Researcher: The target is the sulfurtransferase TusA from Piscirickettsiaceae: MAETTRIDAKGLKCPMPVIKLQQQTRKSHAGDRLLIECTDPGAEKDITSWCRVNKHKVIKIDATNTGCTIEIEVHTS

The starting nanobody, numbered sequentially along its chain, is: QLQLVESGGGLVQPGGSLRLSCEASGFILSENNNYWYRQAPGKQRELVAFINSYGRTAYADSVKGRFTISRDNAKNTVYLQMNSLRPEDTAIYYCVTPDEYDDDWEPYWGKGTPVTVSS

The predicted pose of the binder on its target:
């Protein structure tokens, strides 16, 4: 079972959540699960775009009181 | 028709500089977020620079202080000024603008412009 690593990007403005996520993926293997916590309203779009270009799978997106969380599965192409 | 065309890549010595250009056709760059990505051989695509519709910029830590993104709205062109280049900056550089249509979320990509930093 892949373990889910949490990334705290609350309070960060775009594109800093994506930059934090990509730093973590450099330490990750294919199949690893990452969950990033965001408050910037643009973060969902930035992260899903970044995932599409790198073929990471968006597992789920959940709304929170202050923003959203996005869970992805890491892939290598 | 919609396209992004990058130019300005080439071979450069360590410590050198290049200016990349990305010209858009068919849509207005200044109304969108604009990104520079790069991809070194065998690596994932890395976001290196960002500019939004209001002119706010941001950079990956690996390039901060050395690269500068800018935009010329009259020419519908985004630039990446790359200074103090290092061998690890060797990559194909892509200009990317996210598509604001939500149905399949397909960003517009340029063809890429190769940059080689080598002595």
């Amino acid at each position: 079972m892949a373990e889910t690593t949490r990334i705290d990007a609350k309070g960060l403005k775009c594109p800093m959540p994506v930059i934090k996520l990509q730093q973590q993926t450099r330490k990750s293997h294919a199949g690893d699960r990452l969950l990033i916590e965001c408050t910037d309203p643009g973060a969902e779009k930035d992260i899903t775009s970044w995932c599409r270009v790198n073929k990471h799978k968006v597992i789920k997106i959940d709304a929170t009181n202050t923003g959203c969380t996005i869970e992805i599965e890491v892939h290598t192409s | 028709q919609l396209q992004l065309v990058e130019s300005g890549g080439g071979l450069v010595q360590p410590g050198g500089s290049l200016r990349l250009s990305c010209e858009a056709s068919g849509f207005i760059l200044s109304e969108n977020n604009n990104y520079w990505y790069r991809q070194a051989p065998g690596k994932q695509r890395e976001l290196v620079a960002f500019i939004n519709s209001y002119g706010r910029t941001a950079y990956a830590d690996s390039v901060k202080g050395r690269f500068t993104i800018s935009r010329d709205n009259a020419k519908n062109t985004v630039y990446l000024q790359m200074n103090s280049l290092r061998p690890e900056d060797t990559a194909i550089y892509y200009c990317v603008t996210p598509d604001e249509y939500d149905d399949d979320w397909e960003p517009y990509w340029g063809k890429g412009t190769p940059v080689t930093v080598s002595s």

Modeller: Every structure and every effect on binding here is a computer prediction, not a measurement.

Researcher: What do R56I and A58G do in the binder's CDR2?

Modeller: They are predicted to impair binding severely. In the starting design, our baseline, Arg56 hydrogen-bonds to the backbone of target Cys14, and Ala58 rests on target Pro15. The mutant cannot be placed reliably on the target, and either mutation could be responsible.

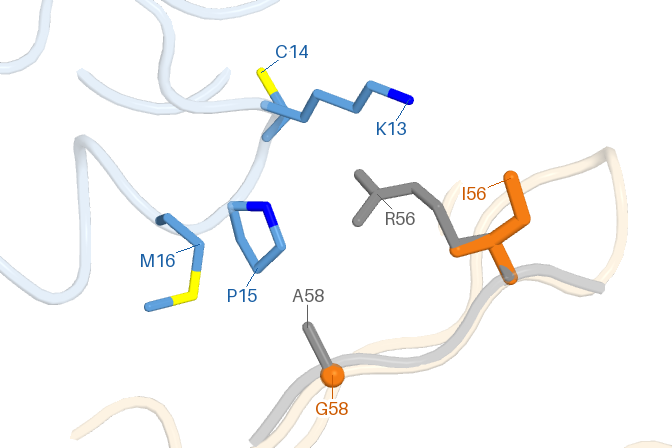
R56I and A58G laid onto the earlier pose near target Cys14 and Pro15, with old side chains gray, new ones orange and target residues blue. The close-ups each come from a single predicted structure, whose polar contacts are dashed; the text follows the consensus of the predictions, so the two can differ.

Researcher: What about F50Y with Y59R, also in CDR2?

Modeller: This mutant is expected to be a far weaker binder. Phe50 lies against target Cys14 and Pro15, while Tyr59 only grazes target Ile19. Adding a hydroxyl and a charge near these nonpolar residues may be unfavorable, but there is no dependable pose to confirm that.

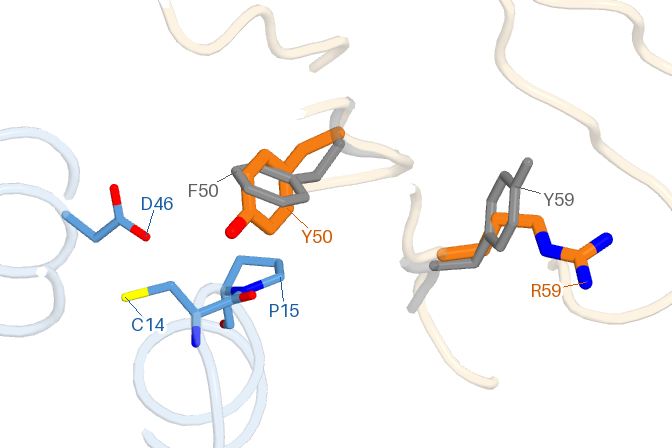
F50Y and Y59R laid onto the earlier pose, with target Cys14, Pro15 and Asp46.

Researcher: And Y35Q alone, in CDR1?

Modeller: Predicted binding is greatly improved, and this becomes the baseline. Tyr35 hydrogen-bonds to target Asp46, whereas Gln35 just brushes target Ser49, Trp50 and Val53. The binder shifts: its Asn33 and Tyr37 gain hydrogen bonds to target Ser49 and Asn54, and its Phe50 reaches target Val18. Some contacts go, including the salt bridge from binder Glu46 to target Arg26. The smaller side chain probably lets the whole face settle better.

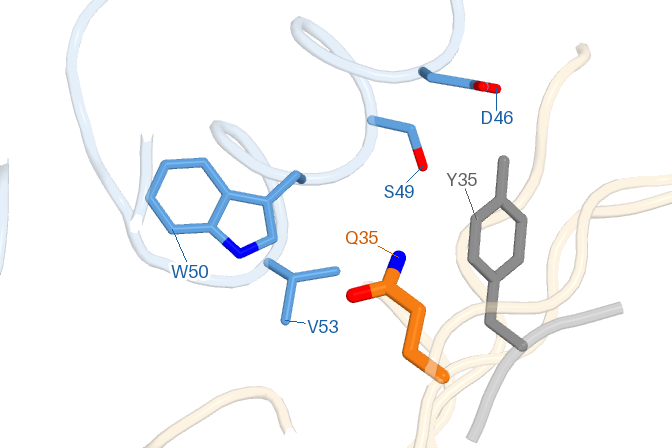
Y35Q beside target Asp46, Ser49, Trp50 and Val53.

Researcher: With Gln35 in place, how do F50Y and A58I fare in CDR2?

Modeller: The pair is predicted to be very damaging. Phe50 now sits against target Pro15, Val18 and Asp46, and Ala58 against target Pro15, Met16 and Ile19. The mutant has no credible pose. Isoleucine may crowd a spot that fits a methyl group, though its effect is not isolated.

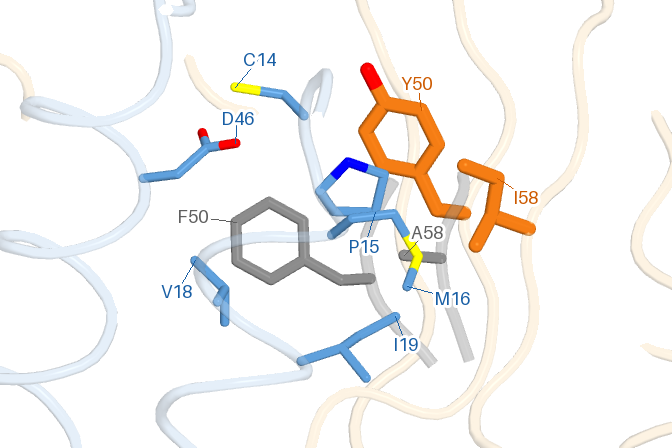
F50Y and A58I with target Pro15, Met16, Val18, Ile19 and Asp46.

Researcher: What happens in CDR3 with P98F and D99Y?

Modeller: Predicted binding is essentially unchanged, so the baseline stays. Phe98 keeps proline's contact with target Val53 and adds target Ser49. Tyr99 loses the backbone hydrogen bond from Asp99 to target Arg52, but binder Asp104 and Trp105 engage that arginine instead, which may offset the loss.

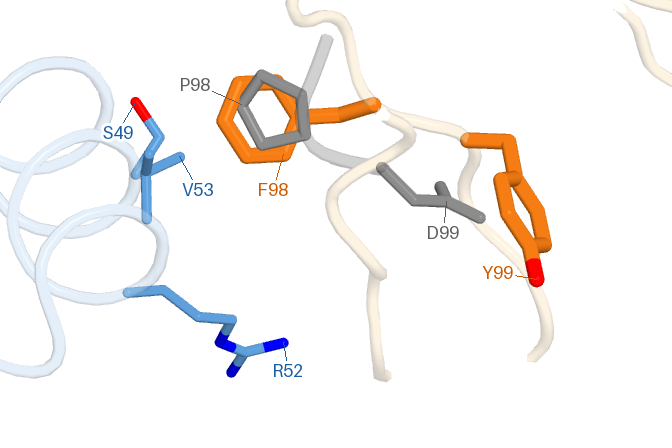
P98F and D99Y near target Ser49, Arg52 and Val53.

Researcher: Back in CDR2, what of T57I with A58L?

Modeller: Predicted binding is sharply reduced, and no reliable complex emerges. Thr57 hardly reaches target Pro15, while Ala58 nestles against target Pro15, Met16 and Ile19. Crowding at position 58 is again plausible, although the neighboring mutation may contribute.

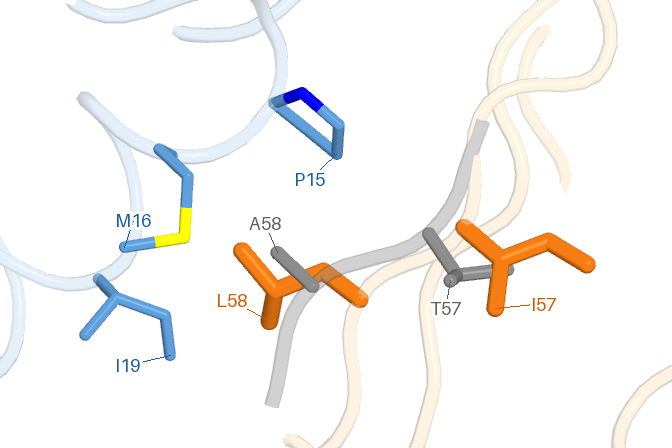
T57I and A58L with target Pro15, Met16 and Ile19.

Researcher: How about N52V in CDR2 with E100Y in CDR3?

Modeller: A much weaker binder is expected. Glu100 forms a salt bridge with target Lys45, whereas the uncharged Tyr100 finds no lasting partner. Val52 leans on target Pro15, which Asn52 only skims, and binder Asn33 and Tyr37 lose hydrogen bonds. The missing charge pair is a likely contributor.

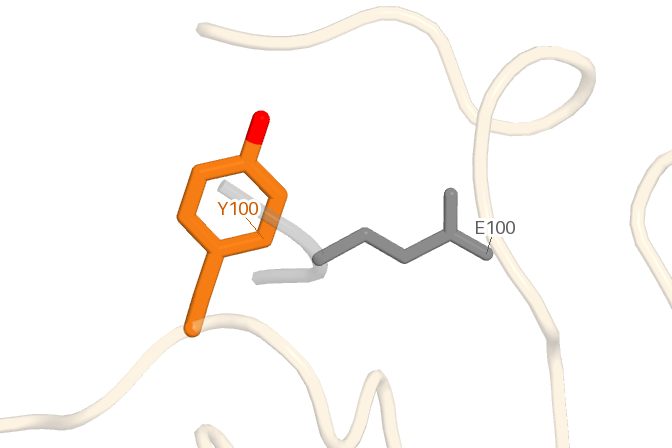
E100Y with the old binder laid onto the new pose and no target residue close enough to draw.

Researcher: What do R56F and Y59L do in CDR2?

Modeller: They are predicted to be advantageous, and both join the baseline. Arg56 contacts target Lys13 and hydrogen-bonds to the backbone of target Cys14, while Phe56 only brushes target Cys14 and Pro15. Leu59, like the tyrosine, scarcely meets target Ile19. These local contacts do not explain the gain, though binder Glu46 recovers its salt bridge with target Arg26.

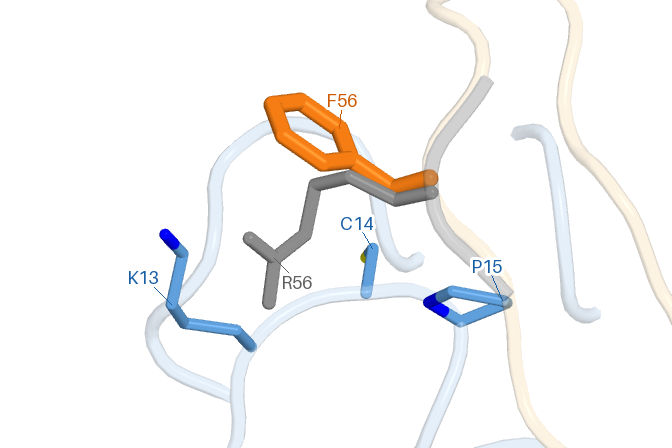
R56F beside target Lys13, Cys14 and Pro15.

Researcher: And F50M with S53N, in the same loop?

Modeller: Together they are predicted to impair binding. Met50 keeps phenylalanine's contacts with target Pro15 and Val18 but trades target Asp46 for Trp50. Asn53 lies against target Lys45 without the hydrogen bond that Ser53 makes. Losing either the aromatic ring or that bond might outweigh the contacts gained elsewhere.

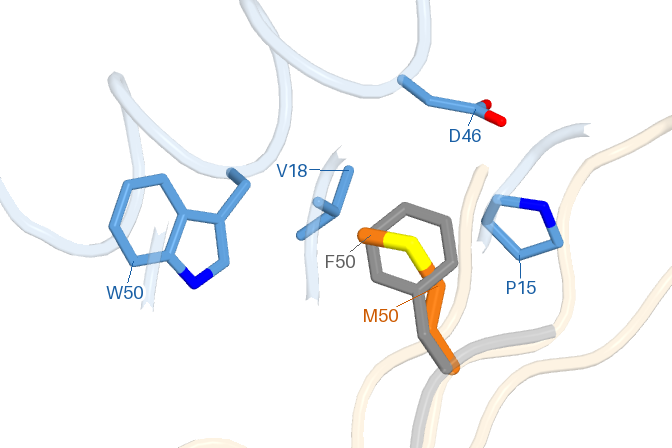
F50M among target Pro15, Val18, Asp46 and Trp50.

Researcher: What does S53T do by itself?

Modeller: It is predicted to be tolerated, with no real gain, so the binder keeps Ser53. Threonine retains a hydroxyl but makes only marginal contact with target Lys45, suggesting that serine's hydrogen bond there matters little.

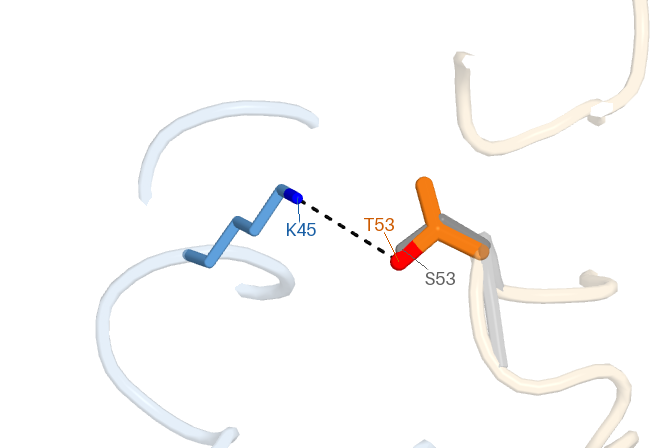
S53T next to target Lys45.

Researcher: What about N52K in CDR2 with P98L in CDR3?

Modeller: Predicted binding is greatly reduced. In the baseline, Asn52 hydrogen-bonds to target Asp46 and Pro98 rests on target Val53, but the mutant's placement is uncertain. Lysine could in principle pair with the aspartate, yet it may be too long or be repelled by target Lys45. Leu98 could also be the cause.

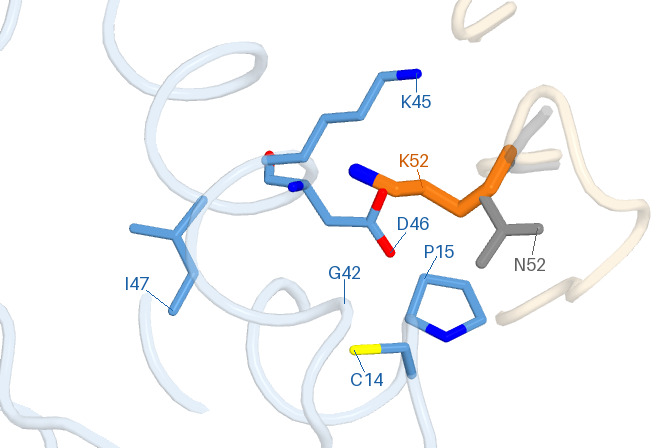
N52K laid onto the earlier pose, near target Pro15, Lys45 and Asp46.

Researcher: How do D99P and W105L fare in CDR3?

Modeller: This mutant is expected to be a stronger binder and becomes the baseline. Asp99 and Trp105 only graze target Arg52, whereas Pro99 and Leu105 both hydrogen-bond to it through their backbones. Binder Leu47 also gains contact with target Trp50. Since the new bonds use the main chain, the benefit may come from loop shape, but neither mutation can be credited alone.

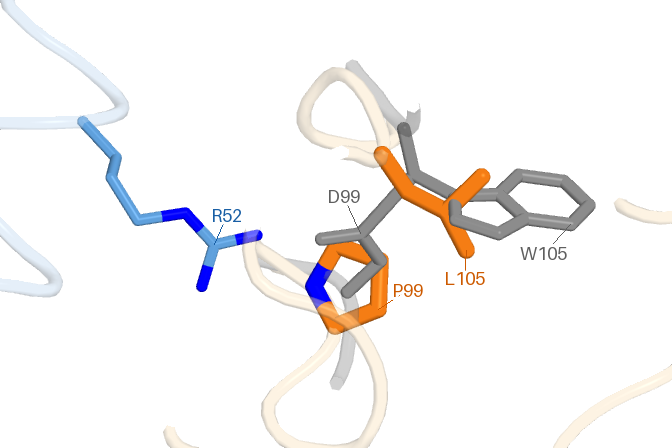
D99P and W105L with target Arg52.

Researcher: What happens with Q35Y in CDR1 and P107A in CDR3?

Modeller: They are predicted to be highly damaging, leaving no trustworthy pose. Gln35 lightly touches target Ser49, Trp50 and Val53, and Pro107 sits on that same valine. Restoring tyrosine reverses an earlier gain and probably brings back unwelcome bulk, though losing the proline may add to the cost.

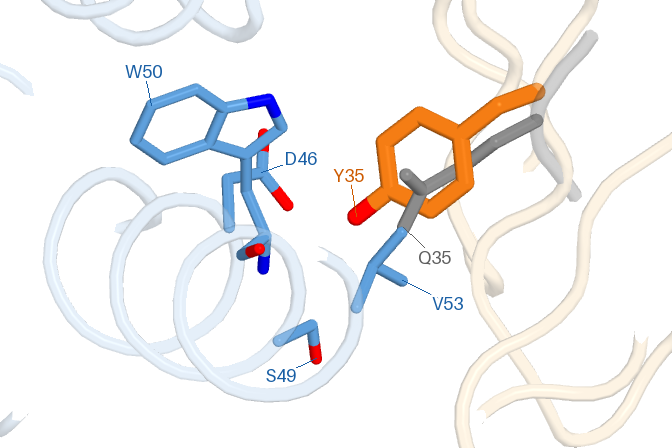
Q35Y with target Asp46, Ser49, Trp50 and Val53.

Researcher: And N52F with T57M in CDR2?

Modeller: A far weaker binder is expected here. Asn52 hydrogen-bonds to target Asp46, while Thr57 is at the fringe of target Pro15. The mutant does not dock convincingly. A phenylalanine side chain cannot make that bond and would put a bulky nonpolar ring beside a charge, a plausible but unisolated cause.

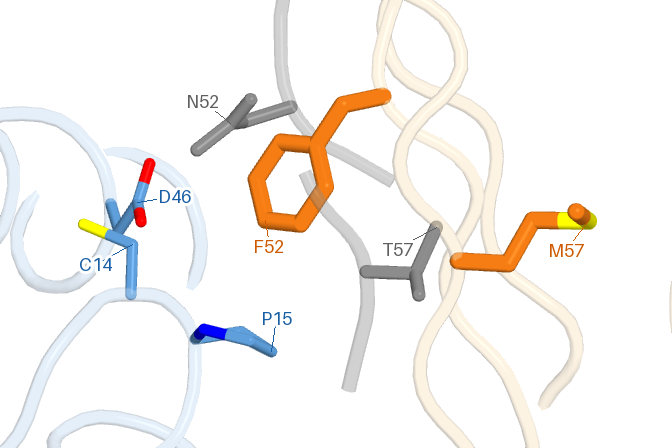
N52F and T57M near target Cys14, Pro15 and Asp46.

Researcher: What of P98I with P99D in CDR3?

Modeller: Predicted binding is reduced. Pro98 lies on target Ser49 and Val53, and Ile98 on target Arg52 and Val53. Asp99 preserves the backbone bond to that arginine. However, binder Asn33 loses its hydrogen bond to target Ser49, and binder Glu100 comes close to the like-charged target Asp46, suggesting a less favorable loop position.

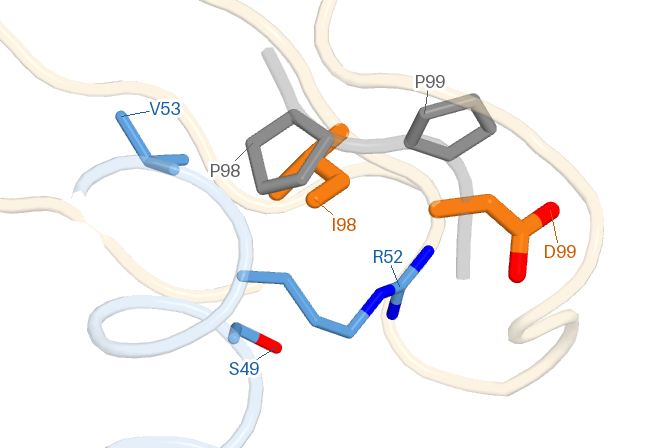
P98I and P99D beside target Ser49, Arg52 and Val53.

Researcher: How does F50Y in CDR2 do alongside D102P in CDR3?

Modeller: The pair is predicted to be tolerated, but is not carried forward. Tyr50 keeps phenylalanine's contacts and adds hydrogen bonds to target Asp46. Pro102 loses the backbone bond from Asp102 to target Arg52, while binder Asp103 gains one. Tyrosine evidently can fit here, so the earlier F50Y losses may reflect their partner mutations or different baselines.

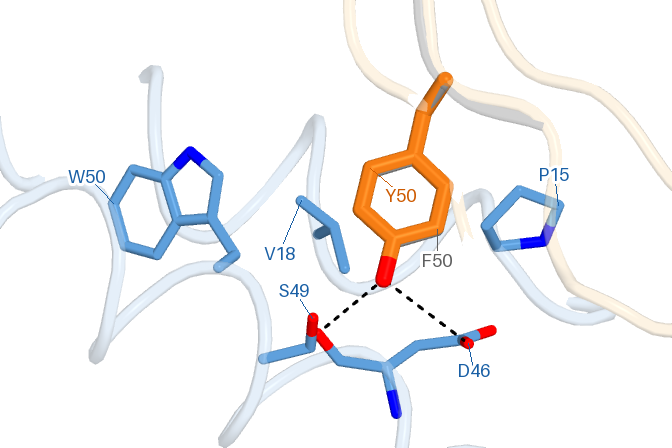
F50Y with target Pro15, Val18 and Asp46.

Researcher: What does P98R do on its own in CDR3?

Modeller: It is predicted to impair binding drastically. Pro98 fits against target Ser49 and Val53, and with arginine no reliable arrangement is found. A long, positive side chain may be poorly suited so close to target Lys45 and Arg52.

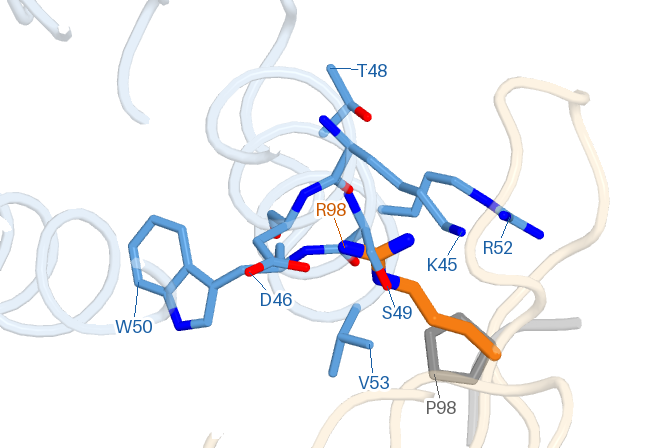
P98R laid onto the earlier pose, near target Lys45, Ser49, Arg52 and Val53.

Researcher: And A58V alone, in CDR2?

Modeller: The mutant is expected to be a weaker binder. Valine meets target Pro15, Met16 and Ile19 just as alanine does. Elsewhere, binder Tyr37 loses a hydrogen bond to target Trp50 and binder Gln35 gains one to target Ser49. The extra bulk may nudge the interface, consistent with the isoleucine and leucine mutants at this position.

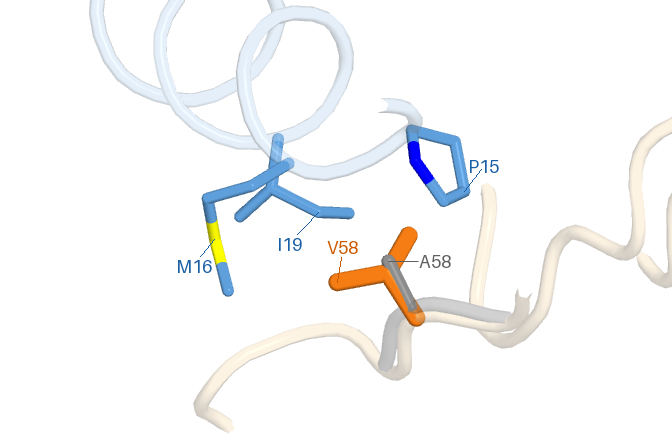
A58V against target Pro15, Met16 and Ile19.

Researcher: What about P98I with the binder's Pro99 left in place?

Modeller: Predicted binding is strongly reduced. Ile98 keeps proline's contacts with target Ser49 and Val53 and adds target Arg52, so the contacts do not explain the drop. Proline may help shape this version of CDR3, although phenylalanine is tolerated alongside D99Y in an earlier baseline.

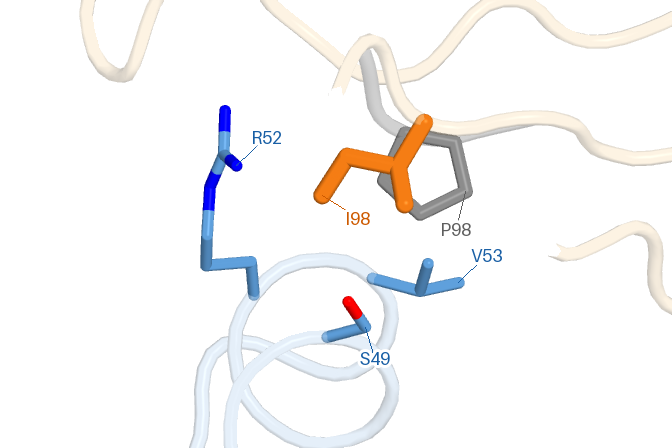
P98I with target Ser49, Arg52 and Val53.

Researcher: Which design is best overall?

Modeller: The one carrying Y35Q, R56F, Y59L, D99P and W105L. It has a confidently modelled interface and is expected to be a much stronger binder than the starting design. Its sequence is: QLQLVESGGGLVQPGGSLRLSCEASGFILSENNNQWYRQAPGKQRELVAFINSYGFTALADSVKGRFTISRDNAKNTVYLQMNSLRPEDTAIYYCVTPPEYDDDLEPYWGKGTPVTVSS

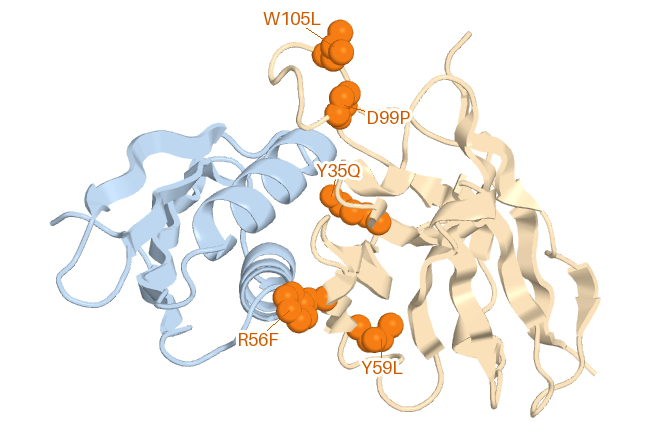
The whole final complex, with the target pale blue, the binder pale orange and side chains that differ from the start as orange spheres.

Researcher: What does this target want from a binder?

Modeller: The predictions favor covering the nonpolar patch of target Pro15, Met16, Val18 and Ile19 with an aromatic ring at binder position 50 and a small alanine at 58. Along the neighboring helix, they favor polar partners: binder Asn52 for target Asp46, binder Glu100 for target Lys45, and binder Asn33 for target Ser49. Target Val53 is surrounded by binder Tyr37, Val96, Pro98, Pro107 and Trp109, while target Arg52 takes CDR3 backbone hydrogen bonds and a salt bridge from binder Asp103. The framework contributes too, with Leu47 and Asp61 hydrogen-bonding to target Gln22 and Gln23.

On the binder, glutamine rather than tyrosine at 35 gives the clearest predicted gain, and Phe56 with Leu59 and Pro99 with Leu105 are favored as pairs. The predictions argue against enlarging Ala58 or putting isoleucine or arginine at 98. Less certainly, since the evidence comes from double mutants, they also argue against replacing Asn52 or removing the charge of Glu100.